The target is a response regulatory domain-containing protein from Bacteroidota.

Target sequence: MNARKKILVVDDNSIHLFLIQSILLDKNYDVTVADHPQKAVELVKQNEYHLIILDIMMPDMDGFQFLDFKNTLELNKNTPVIIVSAKTDSWSIKSAFDKGASDYITKPIENEIVVRKVRDILRKH

Starting binder sequence: SEEEEEREEEMERLTIQARDRFKVFHRAKQEGELEEIREASRELKTLQQKIKALDPEEVQLKAAIEFVEEKIKEQEEAEAQ

Predicted complex (target, then binder):
């Protein structure tokens, strides 16, 4: 097996970070976690990722602001982003895609959904 | 209110404890230490009950603990081959 795909997971909730990290490590991905927006900003400035999984509702930075910032960077401007959110209504989901998300995971986080969506995104990119 | 602040403080304390137990689980799984994995799982279930009493709609810790239990079953099956 060649080099593992690099995934950044950004969420201020330790339980969500643990679960997503554990699911993806079990599938042999290269997983980096950021539990606050400043760490995520530094990581995307210095490292290229194949995928970013991003919680929108962080206290210090709107996740869409992070997405806009990422899109200014040469390293990660084309990196796909999966949004994680508790909002399940069609307006919120459509808004995430309109703002540049590549896919959307609703809370509660489910193993099979995470695995499938990550796999599908990484196959396209 | 003081009661809401106390509940939020207790919830944060329990979440920190759960995070610490998840870190133990990750290390124990990496090392193949099945008894330590089982102990971490039992402690997480205890924390889950306390968190559920404070927030009955908490489902994400439940999902995390179910993931841990699934990995324990996989390890037990590998050892019983």
């Amino acid at each position: 097996m060649n080099a593992r795909k690099k995934i950044l997971v950004v969420d201020d909730n330790s339980i969500h970070l643990f679960l997503i990290q554990s699911i993806l490590l079990d599938k042999n991905y290269d997983v980096t976690v950021a539990d606050h927006p400043q760490k995520a900003v530094e990581l995307v400035k210095q490292n290229e990722y194949h995928l970013i999984i991003l919680d929108i509702m962080m206290p210090d930075m709107d996740g869409f602001q992070f997405l806009d910032f990422k899109n200014t960077l040469e390293l990660n401007k084309n990196t796909p982003v999966i949004i994680v959110s508790a909002k399940t209504d069609s307006w919120s989901i459509k808004s995430a895609f309109d703002k540049g998300a590549s896919d959307y995971i609703t809370k509660p986080i489910e193993n099979e959904i995470v695995v499938r969506k990550v796999r599908d995104i990484l196959r396209k990119h | 209110s003081e009661e809401e602040e106390e509940r939020e403080e207790e919830m944060e304390r329990l979440t920190i404890q759960a995070r610490d137990r998840f870190k133990v689980f990750h290390r124990a799984k990496q090392e193949g230490e099945l008894e330590e994995i089982r102990e971490a799982s039992r402690e997480l279930k205890t924390l889950q009950q306390k968190i559920k009493a404070l927030d009955p709609e908490e489902v994400q810790l439940k999902a995390a603990i179910e993931f841990v239990e699934e990995k324990i079953k996989e390890q037990e099956e590998a050892e019983a081959q």

All structures and binding effects here are computed predictions, not measurements.

## Step 1

The starting binder has no reliably modelled position on the target, so its helix 3 residues Gln60 and Val68 have no known partners. Do Gln60Ile and Val68Phe impair binding?

Prediction: Yes, binding is impaired. The variant has no reliable position either, leaving no contacts to explain why. The starting sequence remains the working design.

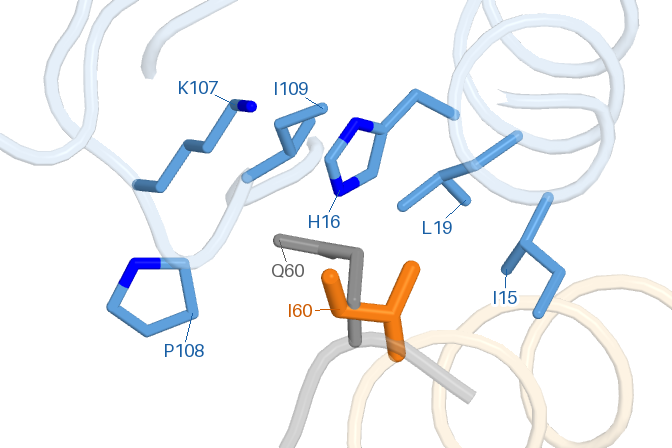
Gln60Ile near target His16, Pro108 and Ile109, with the old side chain gray, the new one orange and target residues blue. Only one of the repeated predictions is pictured each time, with dashes for its possible hydrogen bonds; the description keeps to bonds found in a majority of the models.

## Step 2

Binder Glu12 (helix 1) and Ile51 (helix 2) likewise lack assigned contacts. What do Glu12Asp and Ile51Leu do to binding?

Prediction: They strengthen it, and both enter the working design. The binder now settles on the target, but neither new residue touches it consistently, so any effect may be indirect.

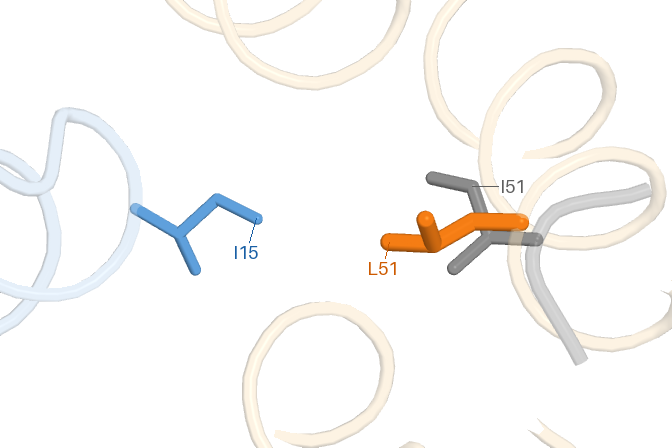
Ile51Leu, shown with target Ile15.

## Step 3

In helix 3, Ala63 grazes target Leu19, while Phe67 rests against target Ser22, Ile23 and Asp26. Would Ala63Met with Phe67Leu make binding worse or better?

Prediction: Much worse, and the pair is dropped. The binding position becomes uncertain. Methionine may crowd a small space, or leucine may cover less than the ring did.

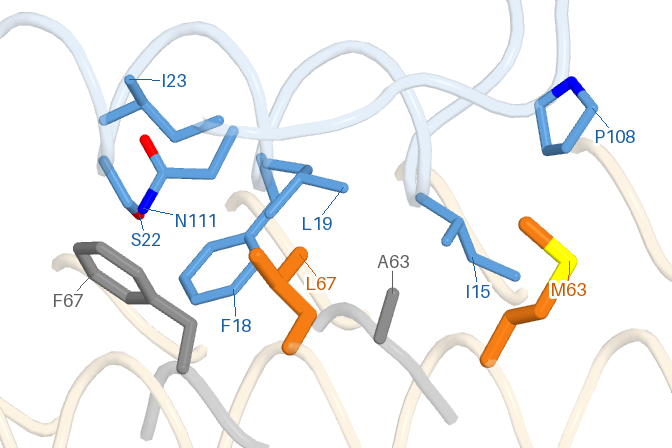
Phe67Leu and Ala63Met laid onto the earlier pose, near target Leu19, Ser22 and Ile23.

## Step 4

In helix 1, Phe22 contacts target Ile15 and Phe18, and Phe25 also meets that target ring. How is binding affected by Phe22Ser and Phe25Met?

Prediction: Very negatively, so neither is kept. No dependable arrangement emerges, plausibly because removing both rings uncovers a hydrophobic patch.

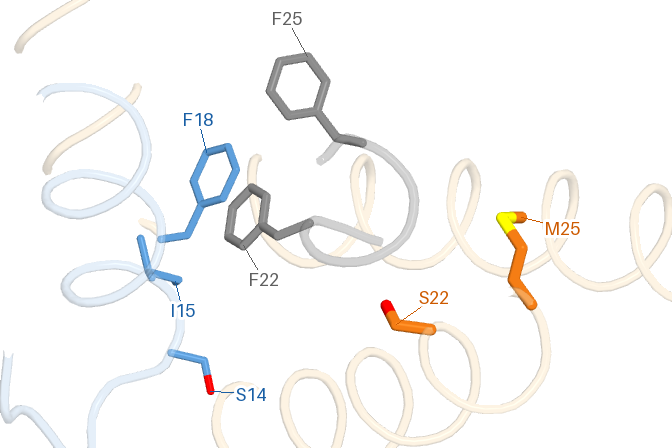
Phe22Ser and Phe25Met laid onto the earlier pose, near target Ile15 and Phe18.

## Step 5

Arg19, in helix 1, lies against target Ser14. Is binding diminished in the Arg19Ala variant?

Prediction: Yes, diminished, and Arg19 stays. The model no longer places the binder reliably, suggesting that the long side chain helps support this arrangement.

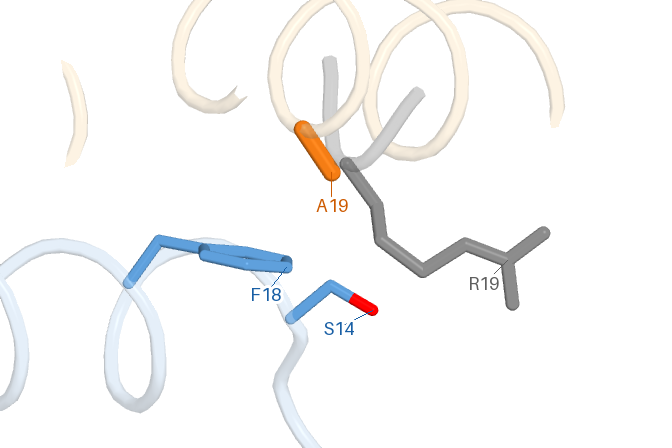
Arg19Ala beside target Ser14 and Phe18.

## Step 6

Binder Phe22 touches target Ile15 and Phe18, and Phe67 touches target Ser22, Ile23 and Asp26. Do Phe22Arg and Phe67Leu impair binding?

Prediction: Yes, severely, and both are discarded. The docking becomes unreliable. A charge beside hydrophobic residues could be responsible, as could the smaller side chain at 67.

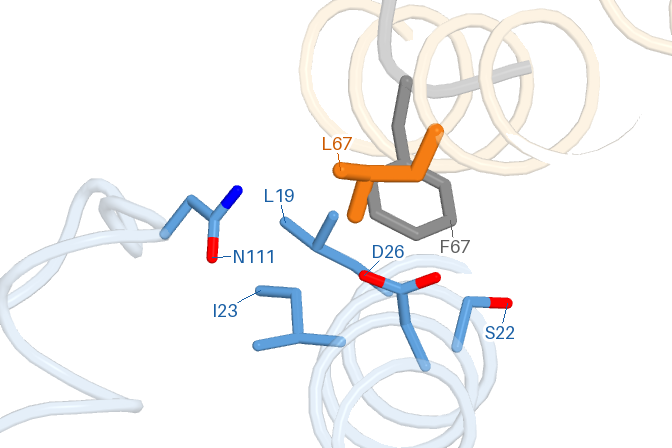
Phe67Leu near target Ser22, Ile23 and Asp26.

## Step 7

In helix 1, Thr15 contacts target Ile15, and Arg19 contacts target Ser14. What do Thr15Ala and Arg19Ala together do to binding?

Prediction: They strengthen it greatly, and both join the working design. The binder shifts. Its Ala15 meets target Ser14 and Ile15, while Ala19 meets target Phe18 and forms a backbone hydrogen bond to target Gln21. Binder Met11 gains contact with target Ile15, and Asp12 and Ile16 reach target Ser14, Asp12 through a hydrogen bond. Binder Phe22 leaves target Phe18, and His26 leaves target Gln21 and Ser22.

Smaller side chains probably let helix 1 sit closer. Since Arg19Ala alone was unfavorable, its effect here depends on Thr15Ala.

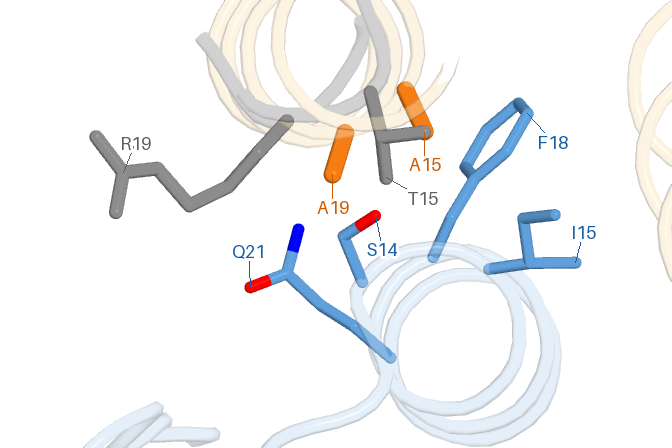
Thr15Ala and Arg19Ala near target Ser14, Ile15, Phe18 and Gln21, with the old binder laid onto the new pose.

## Step 8

In helix 3, Val68 touches target Phe18, and Lys71 forms a salt bridge with target Asp26. Would Val68Met with Lys71His make binding worse or better?

Prediction: Far worse, so the working design stands. Met68 still touches target Phe18, but His71 hydrogen-bonds to target Asp26 without a salt bridge. Binder Met11, Phe22 and His26 also lose contacts. Mostly neutral histidine probably suits the acid less well, though methionine's bulk may contribute.

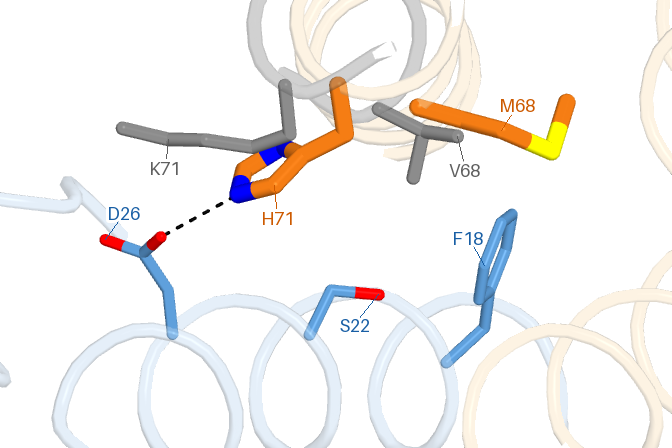
Lys71His and Val68Met near target Asp26 and Phe18.

## Step 9

Met11 (helix 1) and Leu61 (helix 3) both lean on target Ile15. How is binding affected by Met11Gln and Leu61Met?

Prediction: It isn't, really, and neither is adopted. Both new side chains still reach target Ile15, which may explain the tolerance, although binder Ile16 loses target Ser14 and Ala19 loses its hydrogen bond.

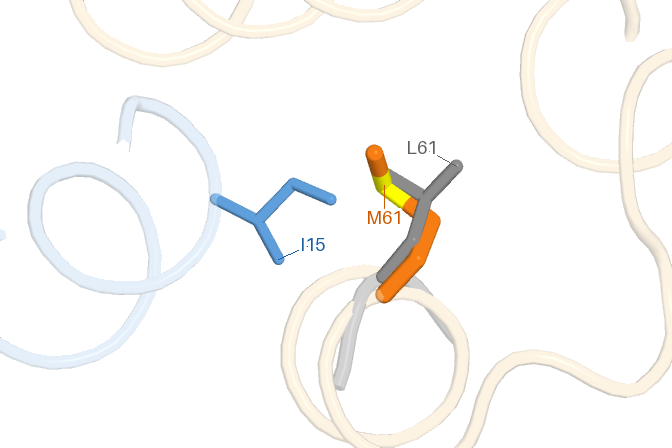
Leu61Met beside target Ile15.

## Step 10

Binder Phe22 now rests on target Ser22 and Leu25, and Ala64, in helix 3, on target Phe18 and Leu19. Is binding diminished in the Phe22Asp, Ala64Ile variant?

Prediction: Yes, sharply, and the variant is set aside. Its placement is uncertain. Aspartate would put a charge against a leucine, and branched isoleucine may not fit where alanine did.

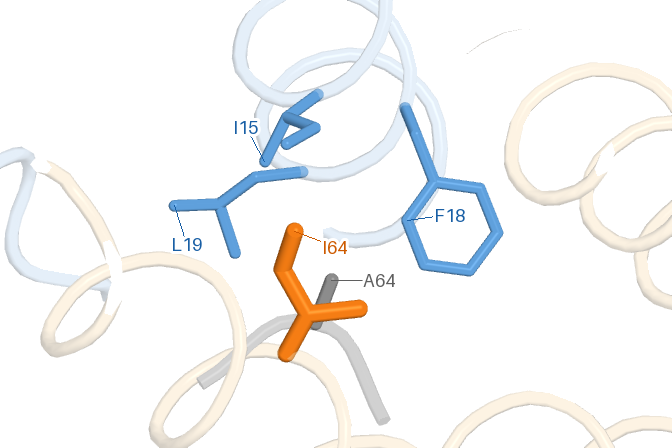
Ala64Ile near target Phe18 and Leu19.

## Step 11

Binder Phe22 contacts target Ser22 and Leu25. One turn along, His26 touches target Leu25 and hydrogen-bonds to its backbone and to target Asn28. Do Phe22Leu and His26Met impair binding?

Prediction: Yes, and neither is retained. Leu22 keeps both partners, while Met26 touches target Leu25 and Asp26 without either hydrogen bond. Binder Ile16 loses target Ser14, and Ala19 loses its hydrogen bond. The missing bonds or the smaller surface of leucine could account for the decline.

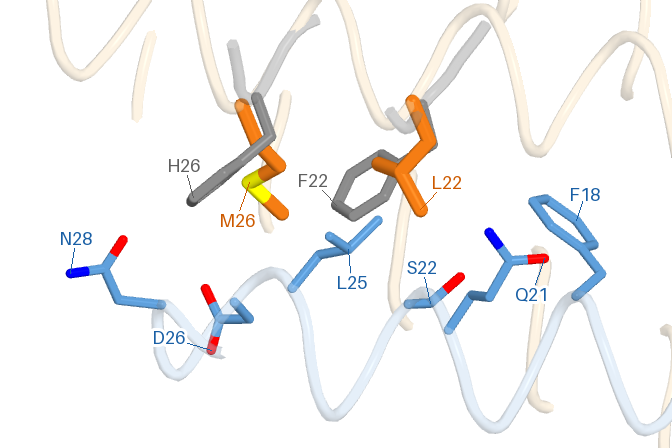
His26Met and Phe22Leu near target Ser22, Leu25, Asp26 and Asn28.

## Step 12

Binder His26 engages target Leu25 and Asn28, while Phe67 spans target Ser22, Ile23, Asp26 and Asn111. What do His26Tyr and Phe67His do to binding?

Prediction: They weaken it greatly and are rejected. No trustworthy pose remains. Histidine may be too polar against target Ile23, or tyrosine too large at 26.

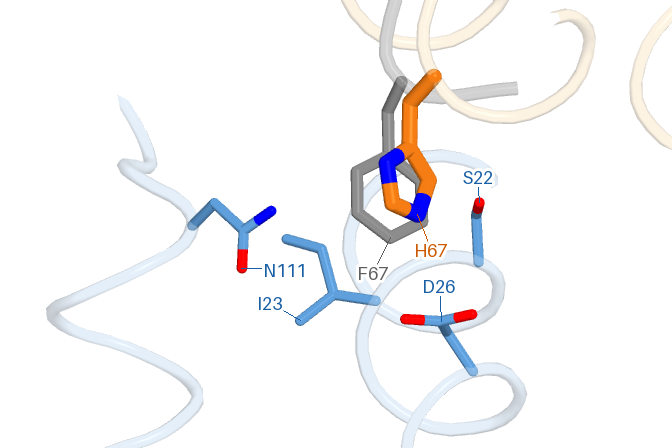
Phe67His near target Ser22, Ile23, Asp26 and Asn111.

## Step 13

Binder Phe22 touches target Ser22 and Leu25. Gln60 nestles against target His16, Pro108 and Ile109, hydrogen-bonding to the backbone of the last. Would Phe22Ile with Gln60Phe make binding worse or better?

Prediction: Much worse, so both are left behind. The binder cannot be placed reliably. Phenylalanine's side chain cannot make glutamine's hydrogen bond, and isoleucine may fit position 22 poorly.

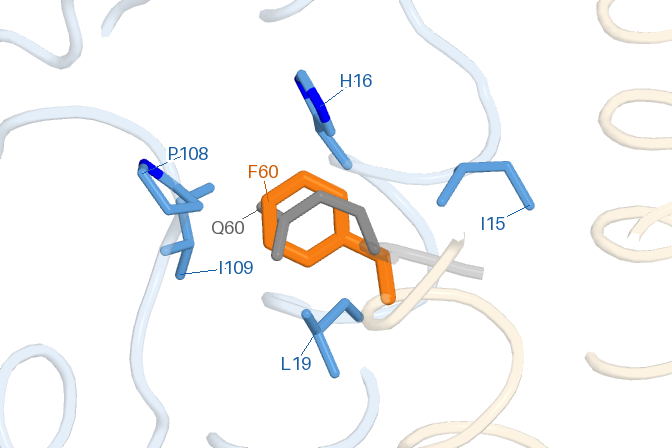
Gln60Phe near target His16, Pro108 and Ile109.

## Step 14

Binder Ala15 sits against target Ser14 and Ile15. How is binding affected by Ala15Arg?

Prediction: Very negatively, and alanine stays. Arg15 touches only target Ile15, and the binder shifts. Its Met11, Asp12 and Ile16 lose contacts gained in step 7, while Ala19 reaches target Ser14, and Phe22 and Lys23 reach target Phe18. Arginine is probably too long for the close approach of helix 1.

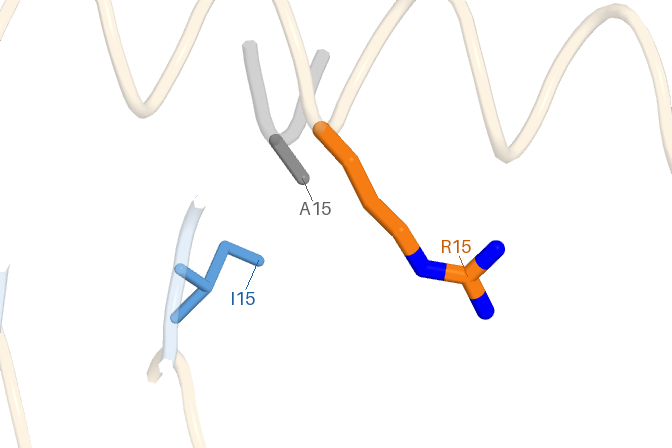
Ala15Arg beside target Ile15, with the old binder laid onto the new pose.

## Step 15

Glu58, in the binder loop before helix 3, only brushes target Ile15. Is binding diminished in the Glu58His variant?

Prediction: No, it is enhanced, and His58 enters the working design. It makes fuller contact with target Ile15. A largely uncharged ring probably suits that hydrophobic side chain better than a carboxylate does.

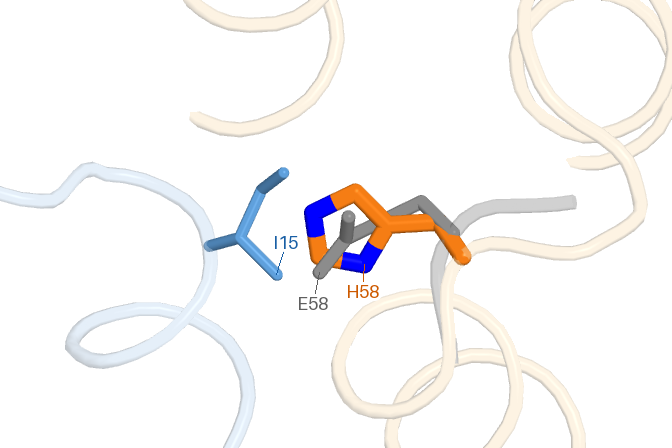
Glu58His beside target Ile15.

## Step 16

Binder Ala19 touches target Phe18 and has a backbone hydrogen bond to target Gln21, while Lys71 pairs with target Asp26. Do Ala19Phe and Lys71Asn impair binding?

Prediction: Yes, and neither is carried forward. Phe19 spreads across target Phe18, Gln21, Ser22 and Leu25 without the hydrogen bond, and Asn71 hardly reaches target Asp26. Binder Asp12 loses its hydrogen bond, and Ala15 trades target Ile15 for Phe18. The added surface apparently cannot offset the lost polar interactions.

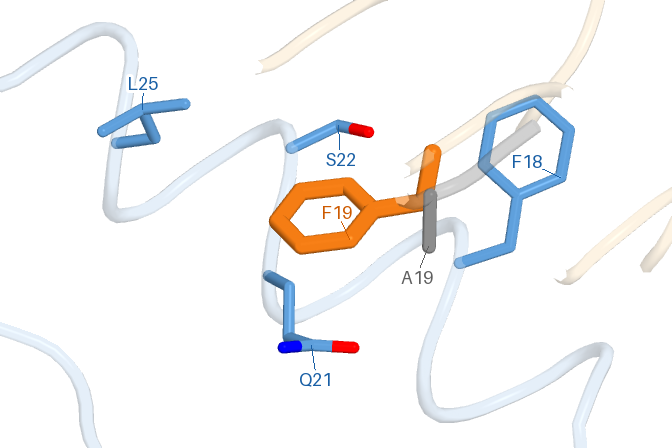
Ala19Phe near target Phe18, Gln21, Ser22 and Leu25.

## Step 17

Binder Asp12 hydrogen-bonds to target Ser14, and His26 touches target Leu25 and bonds to its backbone. What do Asp12Tyr and His26Ile do to binding?

Prediction: Nothing notable; binding holds steady, and the working design is unchanged. Tyr12 hydrogen-bonds to target Asn13 and also touches target Ser14 and Ile15. Ile26 contacts target Leu25 without a hydrogen bond. Binder Ala15 gains target Phe18, but Ala19 loses its bond and Phe22 loses target Leu25. Gains and losses may cancel.

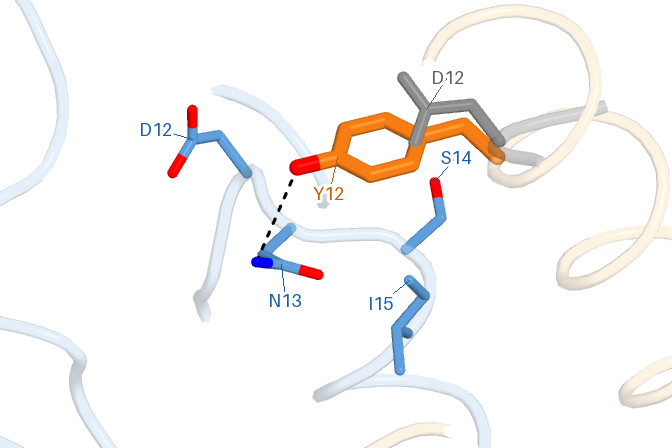
Ala-free view of Asp12Tyr near target Asn13, Ser14 and Ile15.

## Step 18

Binder Ala15 contacts target Ser14 and Ile15, and Gln30, farther along helix 1, hydrogen-bonds to target Asn28. Would Ala15Thr with Gln30Glu make binding worse or better?

Prediction: Neither better nor worse, and the pair is not kept. Thr15 adds contact with target Phe18, and Glu30 switches to a salt bridge with target Arg4. Binder Ile16 and Ala63 lose contacts, and Ala19 loses its hydrogen bond. Threonine thus seems tolerable in this setting, perhaps helped by the new charge pair.

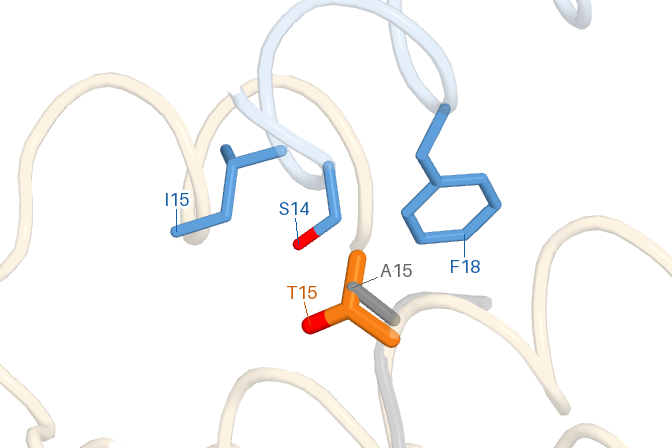
Ala15Thr near target Ser14, Ile15 and Phe18.

## What the predictions favor

The best design, from step 15, carries Glu12Asp, Thr15Ala, Arg19Ala, Ile51Leu and Glu58His. It is predicted to bind far better than the start, with a confidently modelled interface.

Final sequence: SEEEEEREEEMDRLAIQAADRFKVFHRAKQEGELEEIREASRELKTLQQKLKALDPEHVQLKAAIEFVEEKIKEQEEAEAQ

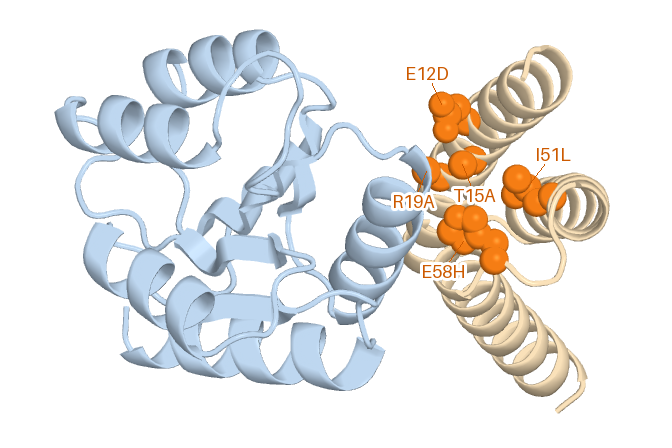
The final complex, with the target pale blue, the binder pale orange and side chains that differ from the start as orange spheres.

The predictions favor binder helices 1 and 3 lying along the target helix from Ser14 to Asp26. Small residues at binder positions 15 and 19, together with Ala64, appear to allow a close fit around target Ile15, Phe18 and Leu19. Binder His58 and Leu61 cover target Ile15, Val68 meets target Phe18, Phe22 covers target Leu25, and Phe67 covers target Ile23.

Polar residues hold the edges: binder Gln60 bonds to the backbone of target Ile109, and positively charged Lys71 pairs with target Asp26. Binder positions 11, 12, 26, 30 and 61 accept some substitutions without a net predicted loss.

The predictions argue most directly against arginine at binder position 15. They also disfavor bulk at 19, 63 or 64 and the loss of Phe22, Gln60, Phe67 or Lys71, though that evidence comes from paired replacements and cannot single out one residue.